# Substitutions in a nanobody against a GntR-type protein

The target is an HTH gntR-type domain-containing protein from Lactobacillaceae: MQTMNFQDEAYERLKDMILTLKLTPGQRVDKKELEQQLAIGATPIREAILRLRREGLFDVLPQSGTFVAKINLDQMYQGRFVRMTVEKEVIPQAADLLTPVQHAQLDQMLQLEAVILKSHDYVQFFQYDEQFHEFFYNAAHKHFVWEWLVTLNLQFDRYRYLRLSMQSLDWNLIYTQHQEIAAAVKAKDHAAIQRLVTEHLHMVDDDVQVVRAAYPDYFTPAQQ

The starting binder is a 126-residue nanobody: QVQLVESGGGLVQAGGSLRLSCAASGRTDRLSYIGWFRQAQGKEREFVATISPLGGITYYTNSVKGRFTISRDDATNTVYLQMNSLKPEDTAIYYCAAKSFFRRGGFYNEKGYYYWGQGTQVTVSS

Modelled complex:
């Protein structure tokens, strides 16, 4: 079975480049360079850009060109709100449903995350952060909810990649919070889980001032 | 730009064992789950097992739990499916499949897997 579609490949690769900051917010994009870099023809590249524009990742300005969209903080905060609200219900339910095998898997994830902390690879750390959270949705039989959330949370994910890429901000607090959540899950302490999830996702509020000061041009202007 | 090559299929008697291999090459640095699906003659393709990137978190369909083991060798970018206590019902074409990290979707849903191998036949005789 041939599963490669050049339009789908272009879409996935361009989206990856935007999310991981290989293409930075506000950057002007040369379509011909992308065709050469990706070894994909003009039509698939154009269609992928149009699809990503509809998702808010490109701006196409008729006489100015194609630009990587700036990060939208309002949509980032709304994505955080939805993620937090849903996870406060999902993770306590997962705690009630974890099997002994799944408890061992949770321990394994924490051990590996401790190793990943030392890598300085923000893409890899993001991948493990996502797997840690996704695990609870799967354990609670809410996998479709996870799929829905990750589709909607592009601006939150862009912010998270940017925050993780900053060497002046460390990842130890994130890891400590994961350890605390896992301990509360093992104890089946619903109230502790909900408090810890809230604290974990509100960490964005503390970091955002530092991130915006370092990258003021990466964000859309404030809107009222 | 990712290629998946399966090997290790064949004919085996019920109760026997086989080990399938899936060698991944190309742009593998952005792959997430790599797993196995199977399709029996006249049936829809179904999820069998998958393994997360680093960390080795595994998921299995219920009919193979306890009999099949999925593992990953990061040094060779190869995923293995050890199939023990094989039953005639396990007869199928087994496909290796890989998710892109940014292609969302469930690890058990074939629509989330963008890269696919050509398949290898496993036949379990009674």
């Amino acid at each position: 079975m041939q599963t490669m579609n050049f339009q789908d490949e272009a879409y996935e690769r361009l989206k990856d480049m935007i999310l991981t900051l290989k293409l930075t917010p506000g950057q002007r994009v040369d379509k011909k360079e992308l065709e050469q870099q990706l070894a994909i023809g003009a039509t698939p590249i154009r269609e992928a850009i149009l699809r990503l524009r509809r998702e808010g990742l490109f701006d196409v300005l008729p006489q100015s060109g194609t630009f990587v969209a700036k990060i939208n903080l309002d949509q980032m905060y709304q994505g955080r709100f939805v993620r937090m609200t849903v996870e406060k219900e999902v993770i306590p339910q997962a705690a009630d449903l974890l099997t002994p095998v799944q408890h061992a898997q949770l321990d394994q994830m924490l051990q590996l995350e401790a190793v990943i902390l030392k890598s300085h690879d923000y893409v890899q750390f993001f991948q493990y952060d996502e797997q840690f959270h996704e695990f609870f949705y799967n354990a609670a039989h809410k996998h479709f909810v996870w799929e829905w959330l990750v589709t909607l949370n592009l601006q939150f994910d862009r912010y998270r990649y940017l925050r993780l890429s900053m060497q002046s901000l460390d990842w130890n607090l994130i890891y400590t919070q994961h350890q605390e959540i896992a301990a509360a899950v093992k104890a089946k302490d619903h109230a502790a889980i909900q408090r810890l999830v809230t604290e974990h996702l509100h960490m964005v509020d503390d970091d955002v001032q530092v991130v915006r000061a370092a990258y003021p041009d990466y964000f859309t202007p404030a809107q009222q | 730009q990712v290629q998946l090559v399966e090997s290790g299929g064949g004919l085996v008697q019920a109760g026997g064992s086989l080990r399938l291999s899936c060698a991944a090459s190309g742009r593998t640095d952005r792959l997430s789950y790599i797993g196995w699906f199977r399709q029996a003659q006249g049936k829809e393709r179904e999820f069998v097992a998958t393994i997360s990137p680093l960390g080795g978190i595994t998921y299995y369909t219920n009919s193979v739990k306890g009999r099949f083991t999925i593992s990953r060798d990061d040094a060779t970018n190869t995923v293995y499916l050890q199939m023990n206590s094989l039953k005639p019902e396990d007869t199928a074409i087994y496909y290796c499949a890989a998710k892109s990290f940014f292609r969302r979707g469930g690890f058990y849903n074939e629509k989330g897997y963008y890269y696919w191998g050509q398949g290898t036949q496993v036949t379990v005789s009674s």

The site is mostly helical. The binder's CDR2 loop lies against target residues including Met109, Tyr128 and Gln131, while CDR1 and CDR3 also reach acidic ones such as Glu12, Asp16 and Glu134. Numbering is sequential along each chain, with no antibody scheme applied.

All structures and binding effects here are computed, not measured. Each mutant is built on and compared with the baseline, the best design so far.

## Gly105Trp

Gly105 in CDR3 grazes target His143 and Glu147. Is predicted binding stronger or weaker with Gly105Trp?

Weaker. The mutant cannot be placed reliably on the target. The loop may lack room for tryptophan or need glycine's flexibility.

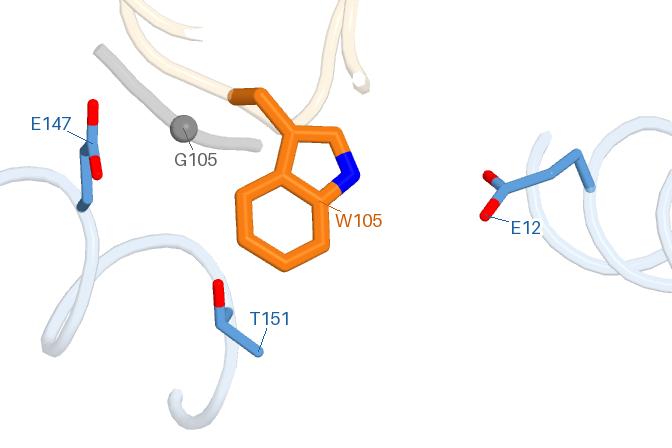
Gly105Trp, with the old residue in gray, the new in orange, and target Glu12, Glu147 and Thr151 in blue. Here and below, any dashes link polar atoms that lie close in one sampled model; the description keeps to bonds found in a majority of the models.

## Leu54Asn

Leu54 in CDR2 rests against target Gln124 and Tyr128. Does Leu54Asn improve complementarity at the interface?

No, predicted binding worsens, and the pose becomes uncertain. A polar amide probably replaces leucine's hydrophobic contact with the tyrosine ring poorly.

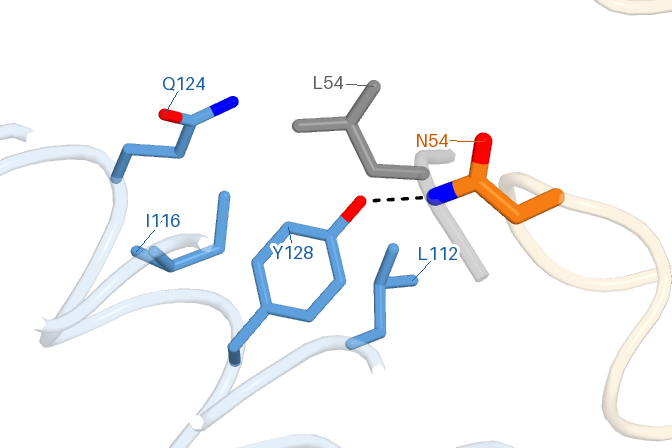
Leu54Asn with target Leu112, Ile116, Gln124 and Tyr128.

## Leu54Ile

Leu54Ile swaps the same leucine, beside target Gln124 and Tyr128, for its isomer. Does it leave binding intact?

No, it is predicted to impair binding, and no dependable pose emerges. Hydrophobicity alone seems insufficient: isoleucine branches nearer the backbone and may fit differently.

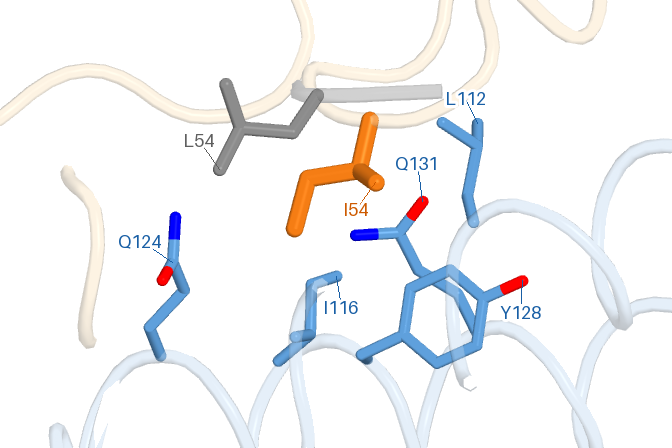
Leu54Ile with target Leu112, Ile116, Gln124, Tyr128 and Gln131.

## Leu54Val

Leu54Val shortens the side chain that meets target Gln124 and Tyr128. Is that a favorable change?

No, the prediction is unfavorable, again with an unsettled pose. Taken together, the three replacements suggest that leucine's particular shape and nonpolar reach matter.

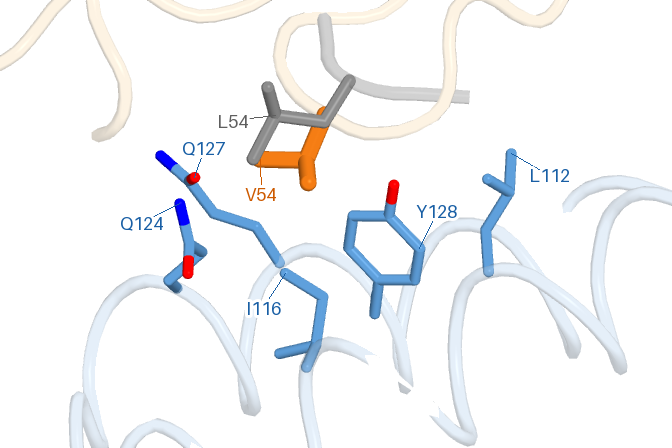
Leu54Val with target Leu112, Ile116, Gln124, Gln127 and Tyr128.

## Arg104Ala

Arg104 in CDR3 forms salt bridges with target Glu130 and Asp157 and leans on Val150. Is Arg104Ala expected to bind more strongly or more weakly?

Neither; about equally, so the baseline stays. Alanine only brushes target Val150, while binder Tyr114 gains contact with target Glu12, and binder Tyr115 with target Met4. Those gains may compensate, or the salt bridges may contribute little.

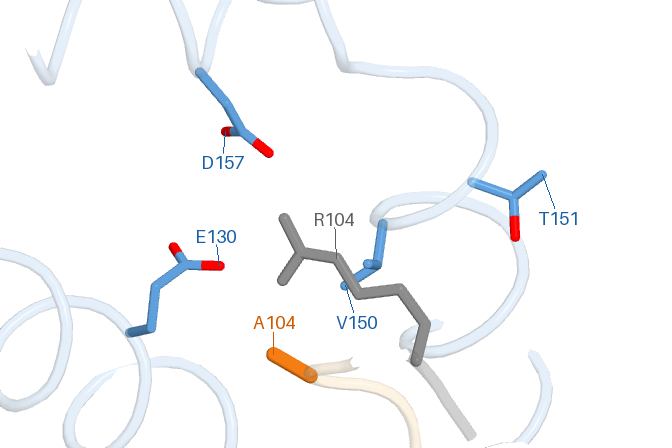
Arg104Ala with target Glu130, Val150, Thr151 and Asp157.

## Tyr114Asn

Tyr114 in CDR3 hydrogen-bonds to the backbone of target Asn5 and lies against Asp8 and Glu9. Does Tyr114Asn improve the fit?

Yes, predicted binding improves, and this mutant becomes the baseline. Asparagine settles against target Met4. Binder Arg27 gains a salt bridge with target Asp16, while binder Arg104 loses its contacts with target Glu130 and Val150. The smaller side chain may let the binder sit more comfortably by the target's N-terminus.

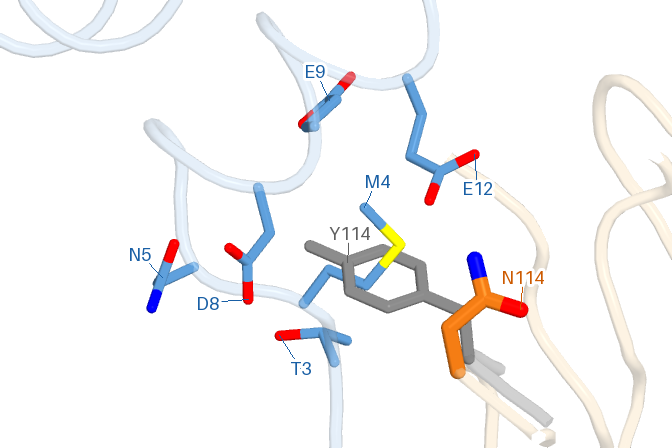
Tyr114Asn with target Thr3, Met4, Asn5, Asp8, Glu9 and Glu12.

## Ser100Arg

Ser100 in CDR3 makes faint contact with target Glu12. Does Ser100Arg preserve binding?

No, modelled binding suffers. Arginine forms a salt bridge with target Glu12 but also presses against positively charged target Arg13, and binder Arg27 loses its bridge to target Asp16. The repulsion and the lost pairing plausibly outweigh the new attraction.

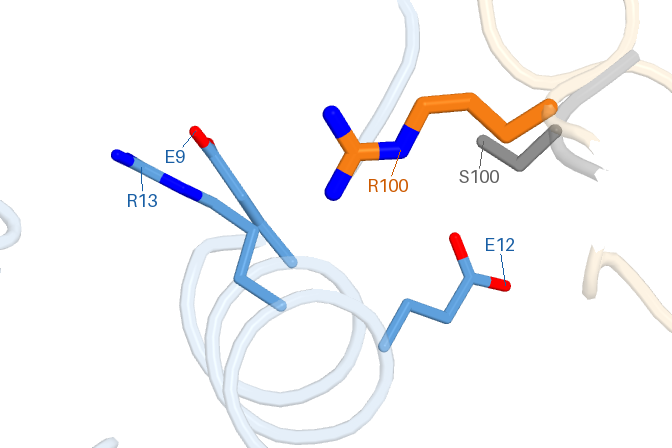
Ser100Arg with target Glu9, Glu12 and Arg13.

## Gly106Ser

The backbone of Gly106 in CDR3 hydrogen-bonds to target Glu147. Could you say whether Gly106Ser favors binding?

It is predicted to be neutral and is not kept. Serine only skims target Glu147, and binder Phe102 loses contact with target Tyr161, suggesting that neither original interaction is decisive.

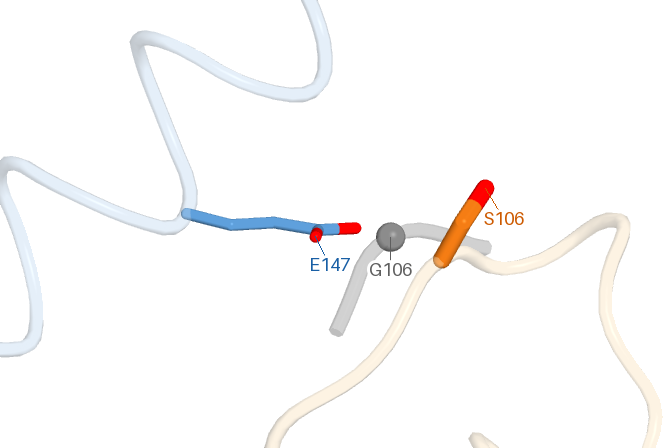
Gly106Ser with target Glu147.

## Tyr108Phe

Tyr108 in CDR3 sits against target His143 and hydrogen-bonds to Glu147. Which word fits predicted binding after Tyr108Phe, stronger or weaker?

Weaker, by a large margin, with no trustworthy pose. Phenylalanine lacks only the hydroxyl, so the bond to the target's carboxylate is probably important.

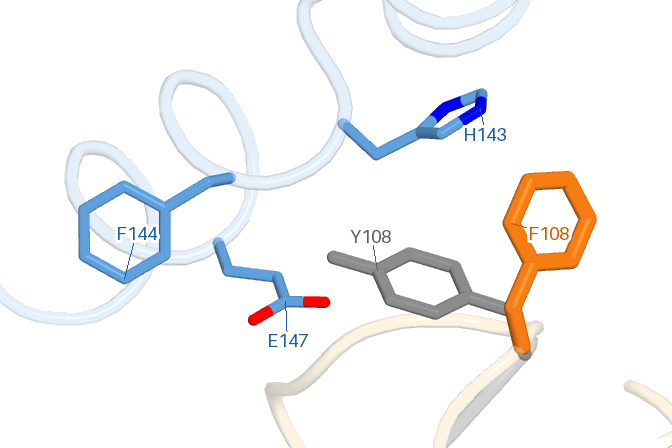
Tyr108Phe laid onto the baseline's pose, with target His143, Phe144 and Glu147.

## Tyr115Phe

Tyr115 in CDR3 contacts target Met4. Does Tyr115Phe make the surfaces more complementary?

No, computed binding is essentially unchanged, and tyrosine stays. Phenylalanine makes no lasting contact with the target, so this position appears to contribute little.

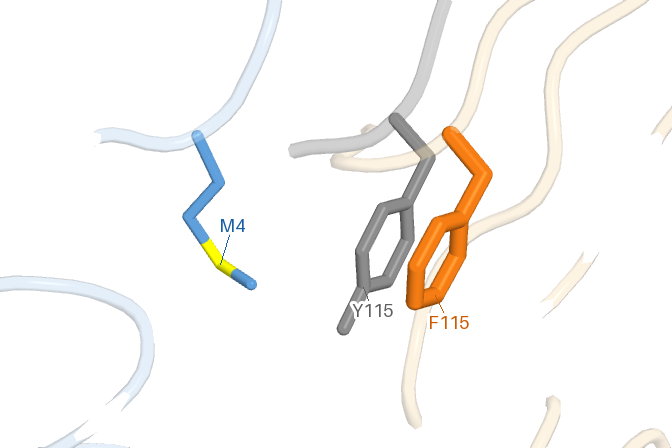
Tyr115Phe with target Met4.

## Asp29Leu

Asp29 in CDR1 just reaches target Gln127. Does binding hold up with Asp29Leu?

No, predicted binding is greatly impaired, and the binder's placement becomes unreliable. So slight a contact does not explain the loss; aspartate may instead support the loop's shape.

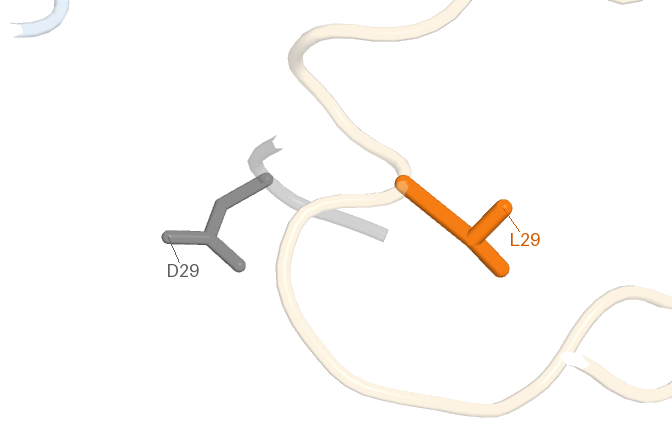
Asp29Leu laid onto the baseline's pose, with no target residue close enough to draw.

## Ser32His

Ser32 in CDR1 has a backbone hydrogen bond to target Gln131. Is Ser32His a favorable substitution?

It is predicted neither to help nor to harm, so serine remains. Histidine lies against target Gln131 and hydrogen-bonds to Glu134. These contacts may only repay the cost of stripping water from polar groups.

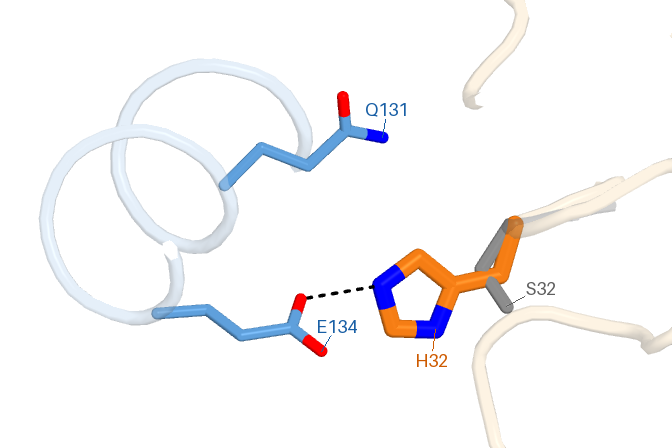
Ser32His with target Gln131 and Glu134.

## Arg103Gly

In the current baseline, Arg103 in CDR3 only grazes target Glu12. Does Arg103Gly make predicted binding stronger or weaker?

Stronger, and it joins Tyr114Asn in the baseline. Glycine's contact with Glu12 is also slight, but others change. Binder Arg30 pairs with target Asp121, binder Tyr33 meets target Gln131, and binder Phe101 meets target Val123. Binder Arg27 and Arg30 lose their bridges to target Asp16, and binder Tyr59 its hydrogen bond to target Asn138. Glycine may help indirectly by letting the loop relax.

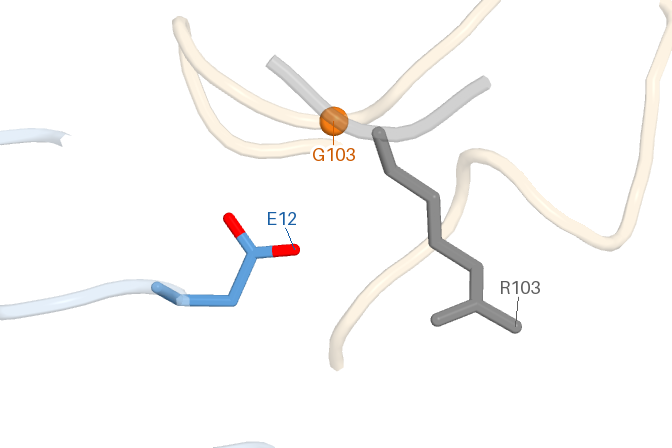
Arg103Gly with target Glu12.

## Phe107Ile

Phe107 in CDR3 nestles against target Glu134, Asn138 and His143, with a backbone hydrogen bond to Glu134. Does Phe107Ile improve complementarity?

No, predicted binding worsens sharply. Isoleucine makes only a backbone hydrogen bond to target His143. Binder Ser32 loses its bond to target Gln131, and binder Arg30 leaves target Asp121 and Val123 for Asp16, near positively charged Lys22. Binder Arg27 also approaches target Arg13. The flat ring probably provides packing that a branched chain cannot.

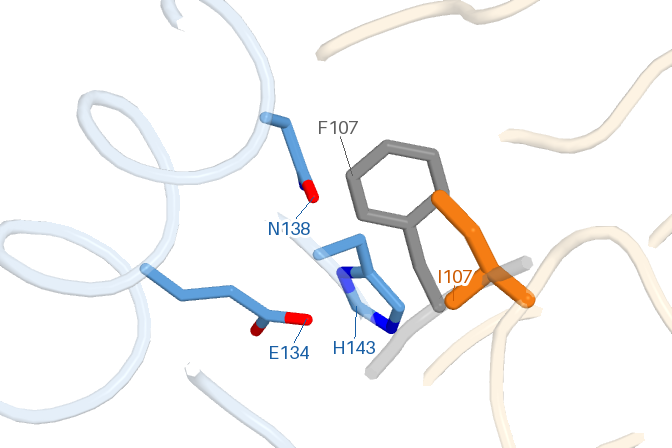
Phe107Ile with target Glu134, Asn138 and His143.

## Gly55Thr

Gly55 in CDR2 makes a backbone hydrogen bond to target Gln108. Does Gly55Thr leave binding intact?

Yes, and predicted binding improves greatly, making this mutant the baseline. Threonine fits against target Tyr128 and Gln131 and hydrogen-bonds to the latter. Binder Phe101 gains packing against target Gln131 as binder Tyr33 loses it, and binder Arg30 trades target Asp121 and Val123 for Asp16, near Lys22. Threonine's methyl and hydroxyl likely suit this partly aromatic, partly polar patch.

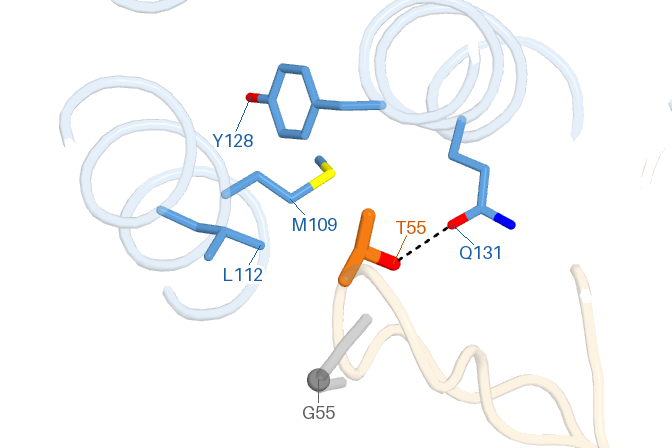
Gly55Thr, with the old binder laid onto the new pose beside target Met109, Leu112, Tyr128 and Gln131.

## Tyr59Asp

Tyr59 in CDR2 rests on target Asn138. Would you call Tyr59Asp favorable for binding?

The prediction is neutral, so the baseline stands. Aspartate scarcely reaches Asn138, and the pose shifts. Binder Arg30 moves from target Asp16 and Lys22 to Asp121, binder Tyr33 regains target Gln131, and the backbone of binder Thr55 bonds to target Gln108. Binder Ser100 loses its hydrogen bond to target Glu12. The gains and losses may cancel.

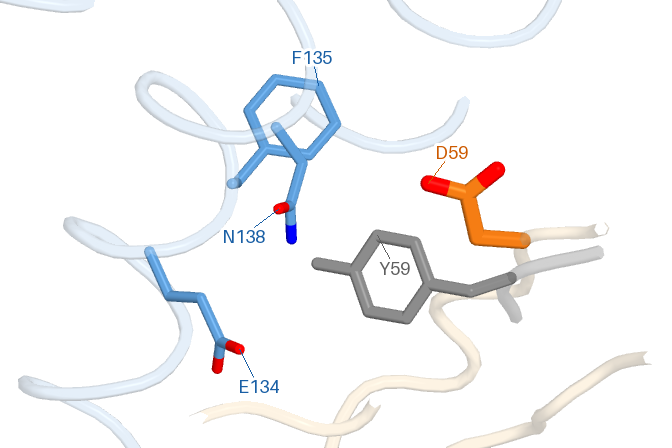
Tyr59Asp with target Glu134, Phe135 and Asn138.

## Which design comes out best?

Gly55Thr+Arg103Gly+Tyr114Asn is predicted to bind far better than the starting nanobody, and its interface is modelled with confidence.

Its sequence is: QVQLVESGGGLVQAGGSLRLSCAASGRTDRLSYIGWFRQAQGKEREFVATISPLTGITYYTNSVKGRFTISRDDATNTVYLQMNSLKPEDTAIYYCAAKSFFGRGGFYNEKGYNYWGQGTQVTVSS

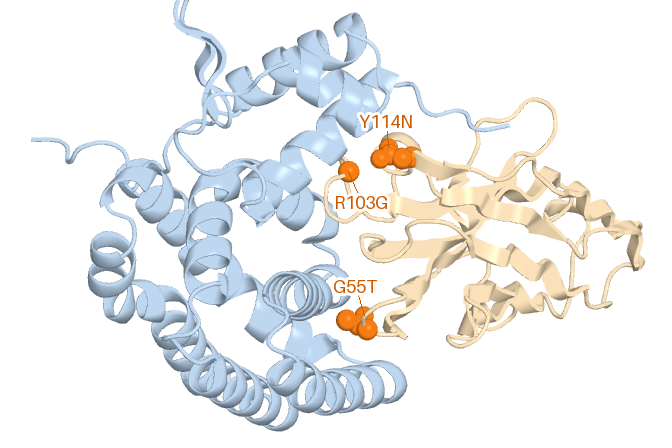
The whole final complex, with the target pale blue, the binder pale orange, and Gly55Thr+Arg103Gly+Tyr114Asn as orange spheres.

## What does this target want from a binder?

The predictions favor a close fit around target Tyr128 and Gln131, with leucine at binder position 54 and a small side chain that both packs and hydrogen-bonds, threonine, at 55. Binder Ser32, Ser52 and Phe101 also converge on target Gln131. Binder Ile57 covers target Met109 and Phe135, and binder Phe102 reaches target Leu19, though neither binder position is varied here.

In CDR3, the predictions favor an aromatic ring at 107 and a tyrosine at 108, whose hydroxyl can bond to target Glu147. Smaller residues are preferred at 103 (glycine) and 114 (asparagine). Salt bridges are a less dependable guide, since those of binder Arg104 can go at little predicted cost.

The changes to avoid, by these predictions, are tryptophan at binder position 105, leucine in place of Asp29, arginine at 100 beside target Arg13, reshaping binder Leu54, and removing the ring of Phe107 or the hydroxyl of Tyr108.